Mutating an antibody Fv against a TDG/mug DNA glycosylase

Our target is a TDG/mug DNA glycosylase family protein from Pseudomonadota, possibly one domain of it: MPRPTEGHILPDVLRPGLRLVFCGTAAGKRSAAERAYYAHPGNMFWRALFEVGLTPRQLAPTEFLLLPDYGIGLTDLAKRHAGNDNELPQDAFEVPALIAKIERHAPRMLAFTSKHAARALLDRAVNYGLQDNTIAGTQLFVLPSPSGQARGHWSLAPWQALSDSVRRL

Our starting binder is this antibody Fv: VH: QVQLQQSGAELVKPGASVKLSCKASGYEVEFTAIQWVKQRPGQGLEWIGEIDLIDGDTNYNQKFKGKATLTVDTSSSTAYMQLSSLTSEDSAVYYCANTINSALYWGQGTTLTVSS VL: DVVMTQTPLSLPVSLGDQASISCRSSQSLLINGKLTLLHWYLQKPGQSPKLLIYKVSNRASGVPDRFSGSGSGTDFTLKISRVEAEDLGVYFCSQTGRFPLTFGGGTKLEIK

Folding the sequences together gives this model.
Amino acid sequence: MPRPTEGHILPDVLRPGLRLVFCGTAAGKRSAAERAYYAHPGNMFWRALFEVGLTPRQLAPTEFLLLPDYGIGLTDLAKRHAGNDNELPQDAFEVPALIAKIERHAPRMLAFTSKHAARALLDRAVNYGLQDNTIAGTQLFVLPSPSGQARGHWSLAPWQALSDSVRRL
Amino acid sequence: QVQLQQSGAELVKPGASVKLSCKASGYEVEFTAIQWVKQRPGQGLEWIGEIDLIDGDTNYNQKFKGKATLTVDTSSSTAYMQLSSLTSEDSAVYYCANTINSALYWGQGTTLTVSS
Amino acid sequence: DVVMTQTPLSLPVSLGDQASISCRSSQSLLINGKLTLLHWYLQKPGQSPKLLIYKVSNRASGVPDRFSGSGSGTDFTLKISRVEAEDLGVYFCSQTGRFPLTFGGGTKLEIK
């Protein structure tokens, strides 16, 4: 049985050879309380996965451990803090640990669920979509956040582009 | 391919504020962020910051924090830059740009003149 | 901040000459052993900058093959094999590999 890492808000969902791993900044407060990724009712993550065909149905947040059955994993940059991006301490992001996880598990694609998450690694101007650089052969992709944009500012198009790119792997 | 159309030249008095616009259109416009760059004669090009067209997230050059405020109207894909407390040092051409292959593709520029 | 230094500041040439412009960065622009986000632009009088070369050596669409870029690490060069009148203007290098984005001071290409 995998042991939970002490002090982590949510467990990583990783194993060797996944097609796709998502990486956000940190668990939101609802997600920390429910101990499930992207748990806030306004979060578009689970709906987006279904709508772009990455999962065969819309999974509930509490079903996040089923994602490896579809070749998908989950992690965050800040494993030990919860909250919105503006609530996190400046040293919350564990970038060297992320790099080590990706090198160890070698997913085909790492998708950041926001530009803020991507900037922790890529510290440069980026567009949504596939990026020029890799981590040890793992391709990088940047997505618009599913959490802060549940109102009228949501766009599915970059999530569809992710699904299309993953299918070509 | 994104096309950028910037607002017209501005003549303003010191101490005022001005709001410049950059309308983005074209294929995959929602994938890009808008970069803002200042060009003064003899001072070269200076990056001011960027704004995401989907969610309005900003990243500023520290030098321009407090001087420039970036906003977006996501429904029209129009980015705005407000410059406050204008001085003669703010007289410049201001460009918006997007990136392709990480390189900049520039709008036509907006000339701002701050004069008494 | 990454400082970009261009030389020369002014480059007088005759039509048909080769021109060479240098750009040096204060730190290496190499990312993960493979990627270098160094670009070249031409700004003609009264116009916005236009992309010539991206990622060191790739010509942008519509740019004549007389333009070439080379270099690595901290030292980069733009060459024009035979200068034409339409090539006159100010050339800028730029890096976009880390924030803040930075630009060289410019090189004015002008006819003797």

The site is mostly loop, running from target Asp123 through Tyr128 and on to Thr134, with Lys115, Arg119 and Pro158 contributed by helices. Numbering is sequential along each chain, and binder residues are marked heavy-chain or light-chain. Every structure and every change in binding here is a prediction rather than a measurement. We compare each candidate with the reference, the best design so far.

We begin with tyrosine in place of heavy-chain Asp52 and isoleucine in place of light-chain Gly97. The aspartate forms a salt bridge with target Lys115 and a hydrogen bond with Tyr128; the glycine grazes target Asp123 and Arg124. The predicted loss is large. No reliable binding arrangement emerges, so we cannot say which mutation is responsible.

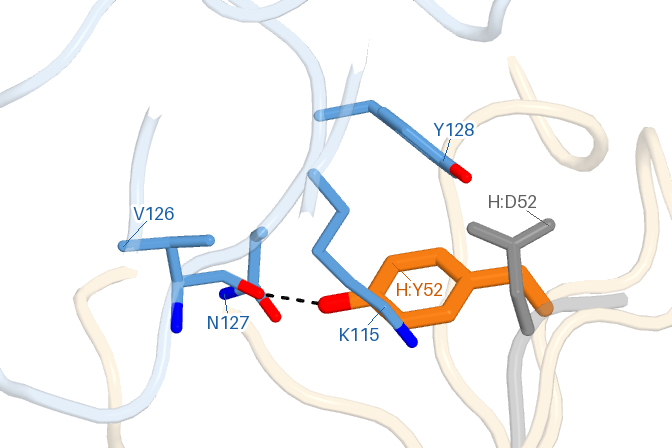
Tyrosine (orange) replaces heavy-chain Asp52 (gray) near target Lys115, Asn127 and Tyr128 (blue). Each close-up shows one of several predicted models, with close polar atoms joined by dashes; the text counts only contacts that most of the models share.

Next comes asparagine in place of light-chain Lys55, which forms a salt bridge with target Asp132. This is predicted to weaken binding. The shorter, neutral asparagine finds no lasting partner, and light-chain Phe99 loses its backbone hydrogen bond to target Asp123. The charge pair probably matters.

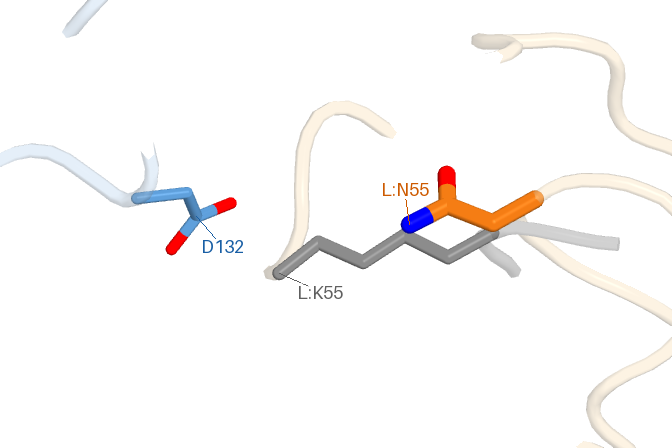
Asparagine replaces light-chain Lys55 near target Asp132.

Now consider glutamate in place of light-chain Thr96, which brushes target Arg124. The predicted effect is negative. Glutamate only skims target Ala125, and although other light-chain contacts form, the heavy chain loses hydrogen bonds to target Asn127 and Tyr128, apparently a poor exchange.

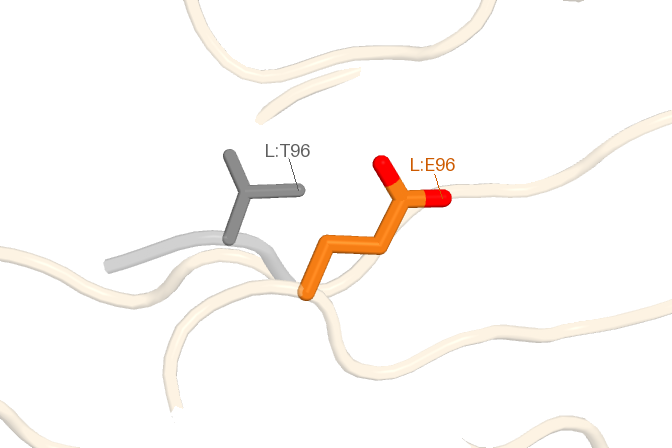
Glutamate replaces light-chain Thr96.

The next candidate has tyrosine in place of heavy-chain Phe31 and glutamate in place of heavy-chain Asp55. The phenylalanine lies against target Tyr128, Ala157, Pro158 and Ala161 and shares a backbone hydrogen bond with Tyr128, which the aspartate hardly reaches. The pair is expected to reduce affinity. Glutamate gains hydrogen bonds to target Tyr128 and Ser145, but tyrosine gives up the backbone bond and the alanine contacts, which may cost more.

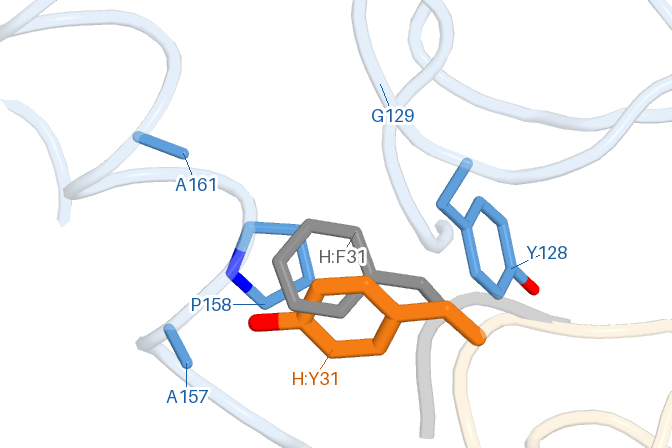
Tyrosine replaces heavy-chain Phe31 near target Tyr128, Ala157, Pro158 and Ala161.

What about tryptophan in place of heavy-chain Phe31, with asparagine in place of heavy-chain Asp52? Both original residues touch target Tyr128, and the aspartate pairs with target Lys115. Binding is predicted to weaken sharply. The complex cannot be placed with confidence, leaving added bulk and lost charge as guesses.

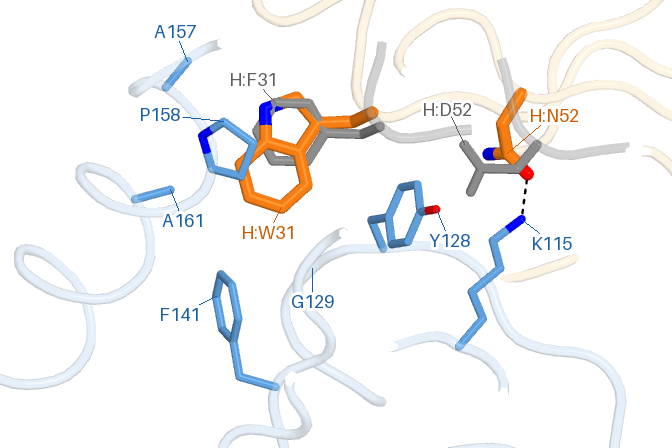
Tryptophan and asparagine replace heavy-chain Phe31 and Asp52 near target Lys115, Tyr128 and Pro158.

We turn to isoleucine in place of heavy-chain Ala33, which lightly touches target Lys115 and Asn127. This candidate is far inferior by the score. Isoleucine presses against both, and heavy-chain Asp55 and Asp57 gain salt bridges to target Lys115, while a contact with target Arg119 and a backbone bond to Asp123 disappear. Crowding is possible, but the contacts do not explain so large a loss.

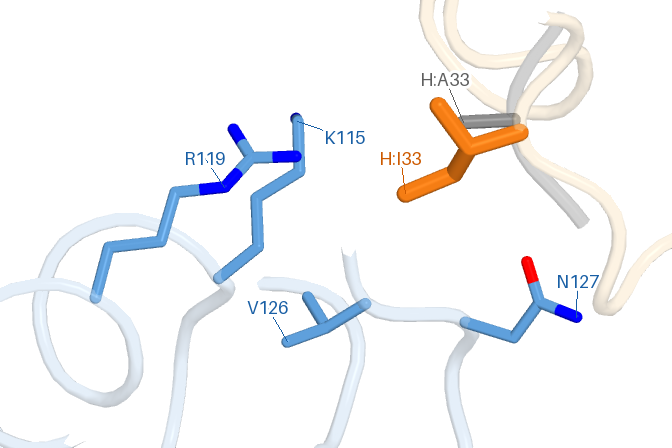
Isoleucine replaces heavy-chain Ala33 near target Lys115, Arg119 and Asn127.

Next is serine in place of light-chain Asn32, which just reaches target Asn133 and Thr134. It is predicted to strengthen binding. Serine hydrogen-bonds to target Asn133, plausibly because its short side chain positions the hydroxyl well, although heavy-chain Asn59 leaves target Arg119. This becomes the reference, and the serine carries forward.

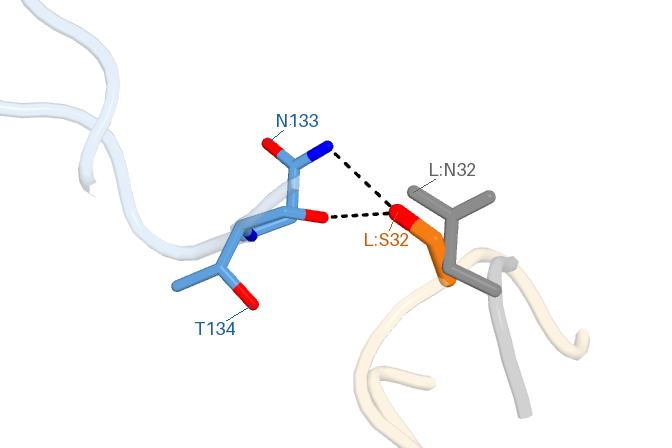
Serine replaces light-chain Asn32 near target Asn133 and Thr134.

On that background comes leucine in place of heavy-chain Phe31, whose ring spans target Tyr128, Ala157, Pro158 and Ala161. The result is a predicted loss. Leucine retains only Tyr128, and heavy-chain Ala33 and Asp55 lose hydrogen bonds to target Asn127 and Tyr128. The likely problem is packing surrendered with nothing in return.

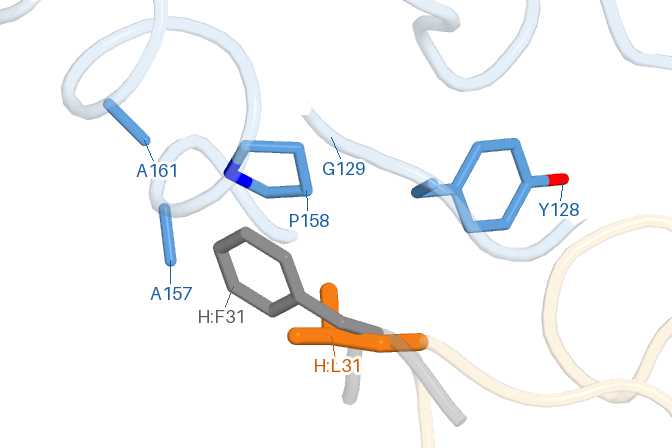
Leucine replaces heavy-chain Phe31 near target Tyr128, Ala157, Pro158 and Ala161.

Now take threonine in place of heavy-chain Ile54 and alanine in place of light-chain Leu37. The isoleucine rests against target Tyr128, Ser155 and Pro158, and the leucine against target Arg124. Together they are expected to reduce affinity. The binder shifts, threonine misses target Ser155, and alanine only grazes target Asp123. New hydrogen bonds elsewhere seem not to repay the reduced nonpolar contact.

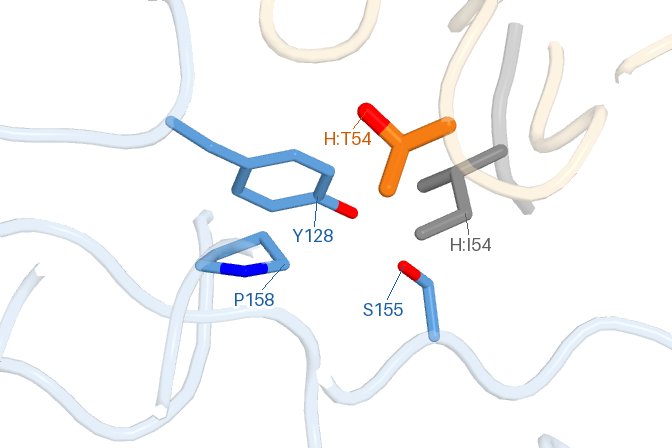
Threonine replaces heavy-chain Ile54 near target Tyr128, Ser155 and Pro158.

Then we have glutamate in place of heavy-chain Asp52, the partner of target Lys115 and Tyr128. The predicted effect is strongly negative. Glutamate keeps the salt bridge and hydrogen-bonds to target Asn127 and the Tyr128 backbone, but heavy-chain Ala33 and Phe31 lose their backbone bonds to those residues. The extra methylene probably intrudes on that pairing, so charge alone seems insufficient.

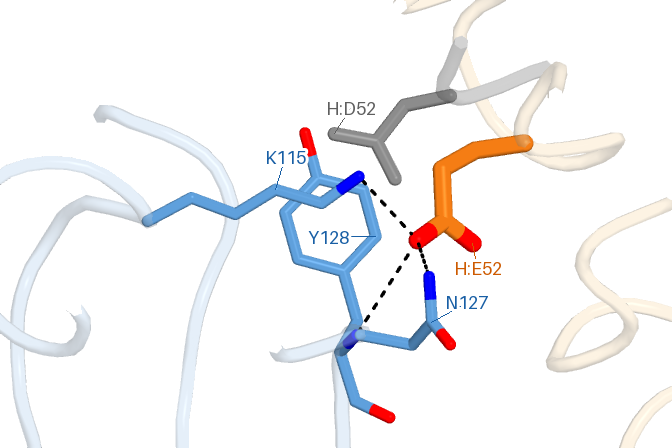
Glutamate replaces heavy-chain Asp52 near target Lys115, Asn127 and Tyr128.

Consider aspartate in place of light-chain Ser32, which hydrogen-bonds to target Asn133. Predicted binding is essentially unchanged, and the reference stays. Aspartate preserves the bond, which may be what this position needs, though light-chain Leu35 slips off target Asn133.

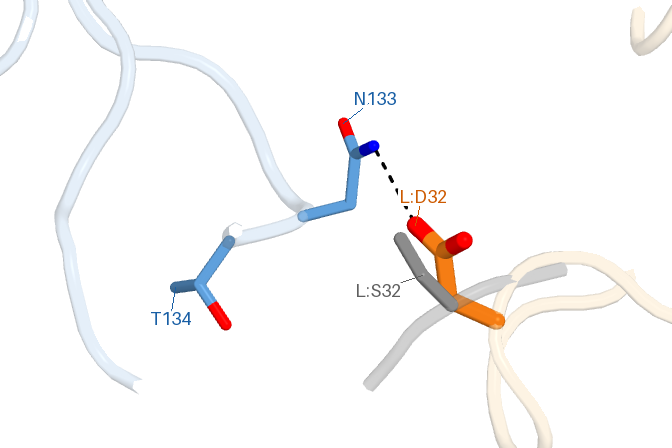
Aspartate replaces light-chain Ser32 near target Asn133 and Thr134.

Another candidate puts glycine in place of light-chain Ser32 and methionine in place of light-chain Phe99. The serine engages target Asn133, while the phenylalanine covers target Asp123, Arg124 and Ala125. It is inferior by the score. Methionine keeps that coverage and makes a backbone bond to target Asp123, whereas glycine holds no stable contact. The missing hydroxyl is a plausible cause, but neither mutation is tested alone.

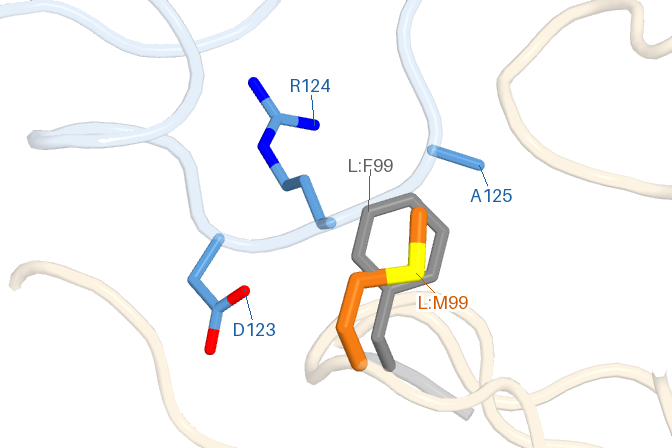
Methionine replaces light-chain Phe99 near target Asp123, Arg124 and Ala125.

Next are tyrosine in place of heavy-chain Asp57 and proline in place of heavy-chain Ser102. In the reference, the aspartate forms a salt bridge with target Arg119, and the serine skims target Arg124 and Asp132. We see a large predicted loss. Tyrosine leans on target Arg119 and Ala125, proline has no steady partner, and the binder moves, pulling heavy-chain Phe31 off target Tyr128 and Ala157. Either the lost charge or proline's backbone constraint could contribute.

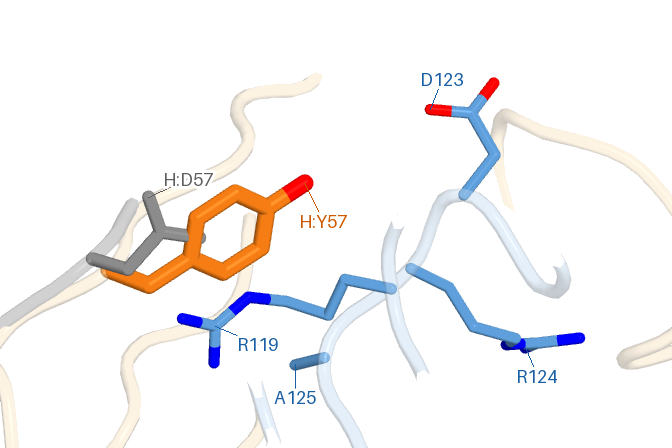
Tyrosine replaces heavy-chain Asp57 near target Arg119 and Ala125, with the old binder overlaid on the new pose.

Now comes phenylalanine in place of heavy-chain Asp52, which bonds to target Lys115 and Tyr128. This is expected to reduce affinity greatly. The binder repositions, with the ring landing on target Arg19 and Gly71. Presumably a bulky, uncharged group cannot satisfy the polar spot that aspartate fits.

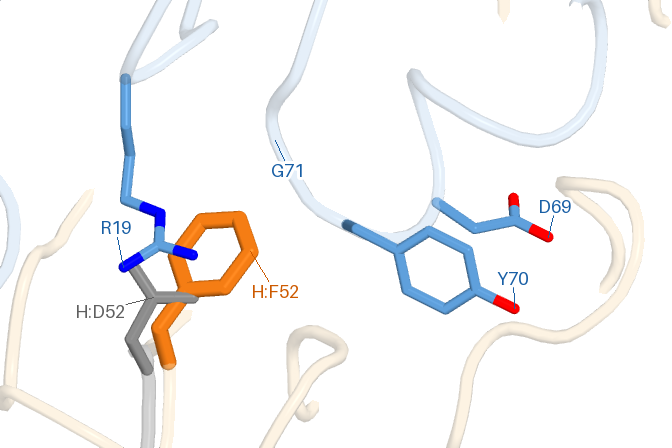
Phenylalanine replaces heavy-chain Asp52 near target Arg19 and Gly71, with the old binder overlaid on the new pose.

We move to serine in place of heavy-chain Phe31 and lysine in place of light-chain Leu35. The phenylalanine meets target Tyr128 and the patch around Pro158; the leucine touches target Asp132 and Asn133. The result is a predicted gain, and both mutations enter the reference. Lysine forms a salt bridge with target Asp132. Serine merely brushes target Asn127, but heavy-chain Glu30 and Thr32 gain backbone hydrogen bonds to that residue. The new charge pair and closer loop contact may outweigh the lost ring and hydrogen bonds lost elsewhere, though we cannot credit either mutation alone.

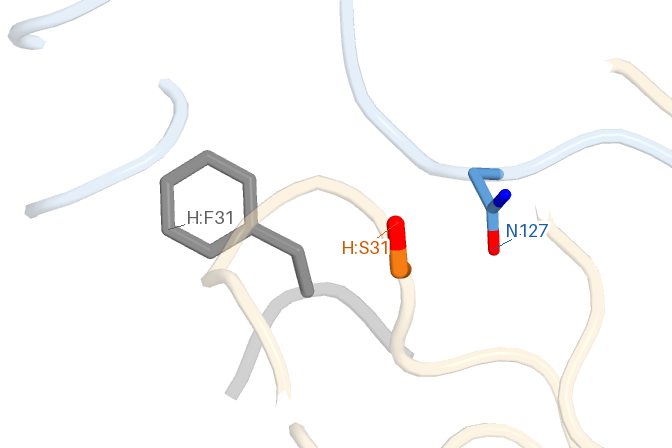
Serine replaces heavy-chain Phe31 near target Asn127, with the old binder overlaid on the new pose.

The best design overall carries heavy-chain Ser31 with light-chain Ser32 and Lys35, and is predicted to bind far more strongly than the start: VH: QVQLQQSGAELVKPGASVKLSCKASGYEVESTAIQWVKQRPGQGLEWIGEIDLIDGDTNYNQKFKGKATLTVDTSSSTAYMQLSSLTSEDSAVYYCANTINSALYWGQGTTLTVSS VL: DVVMTQTPLSLPVSLGDQASISCRSSQSLLISGKKTLLHWYLQKPGQSPKLLIYKVSNRASGVPDRFSGSGSGTDFTLKISRVEAEDLGVYFCSQTGRFPLTFGGGTKLEIK

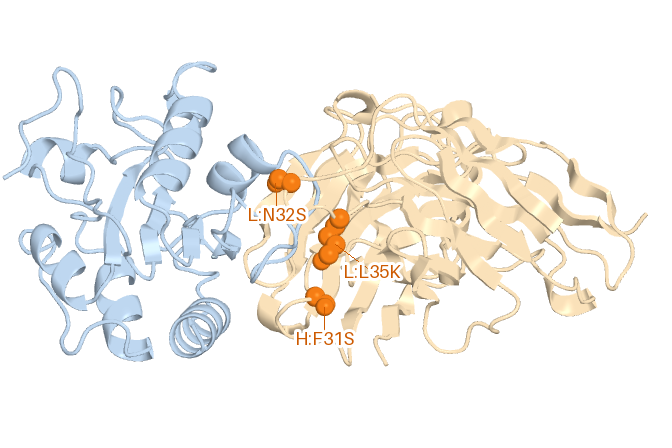
The final complex shows the target in pale blue, the binder in pale orange and the side chains that differ from the start as orange spheres.

So what does this target want? The predictions favor heavy-chain backbone hydrogen bonds around target Asn127, with a small alanine at heavy-chain position 33 and heavy-chain Ile54 against target Tyr128. Most clearly, they favor the short acid of heavy-chain Asp52 facing target Lys115, while heavy-chain Asp57 pairs with target Arg119. They also favor positive charge near target Asp132, from light-chain Lys55 and probably Lys35, and a serine or aspartate at light-chain position 32 that hydrogen-bonds to target Asn133. Nonpolar light-chain Leu37 and Phe99 cover the region around target Arg124.

The predictions argue against longer or aromatic residues at heavy-chain position 52, bulk at heavy-chain position 33, and glutamate at light-chain position 96. The ring at heavy-chain position 31 appears dispensable, provided other contacts make up for it.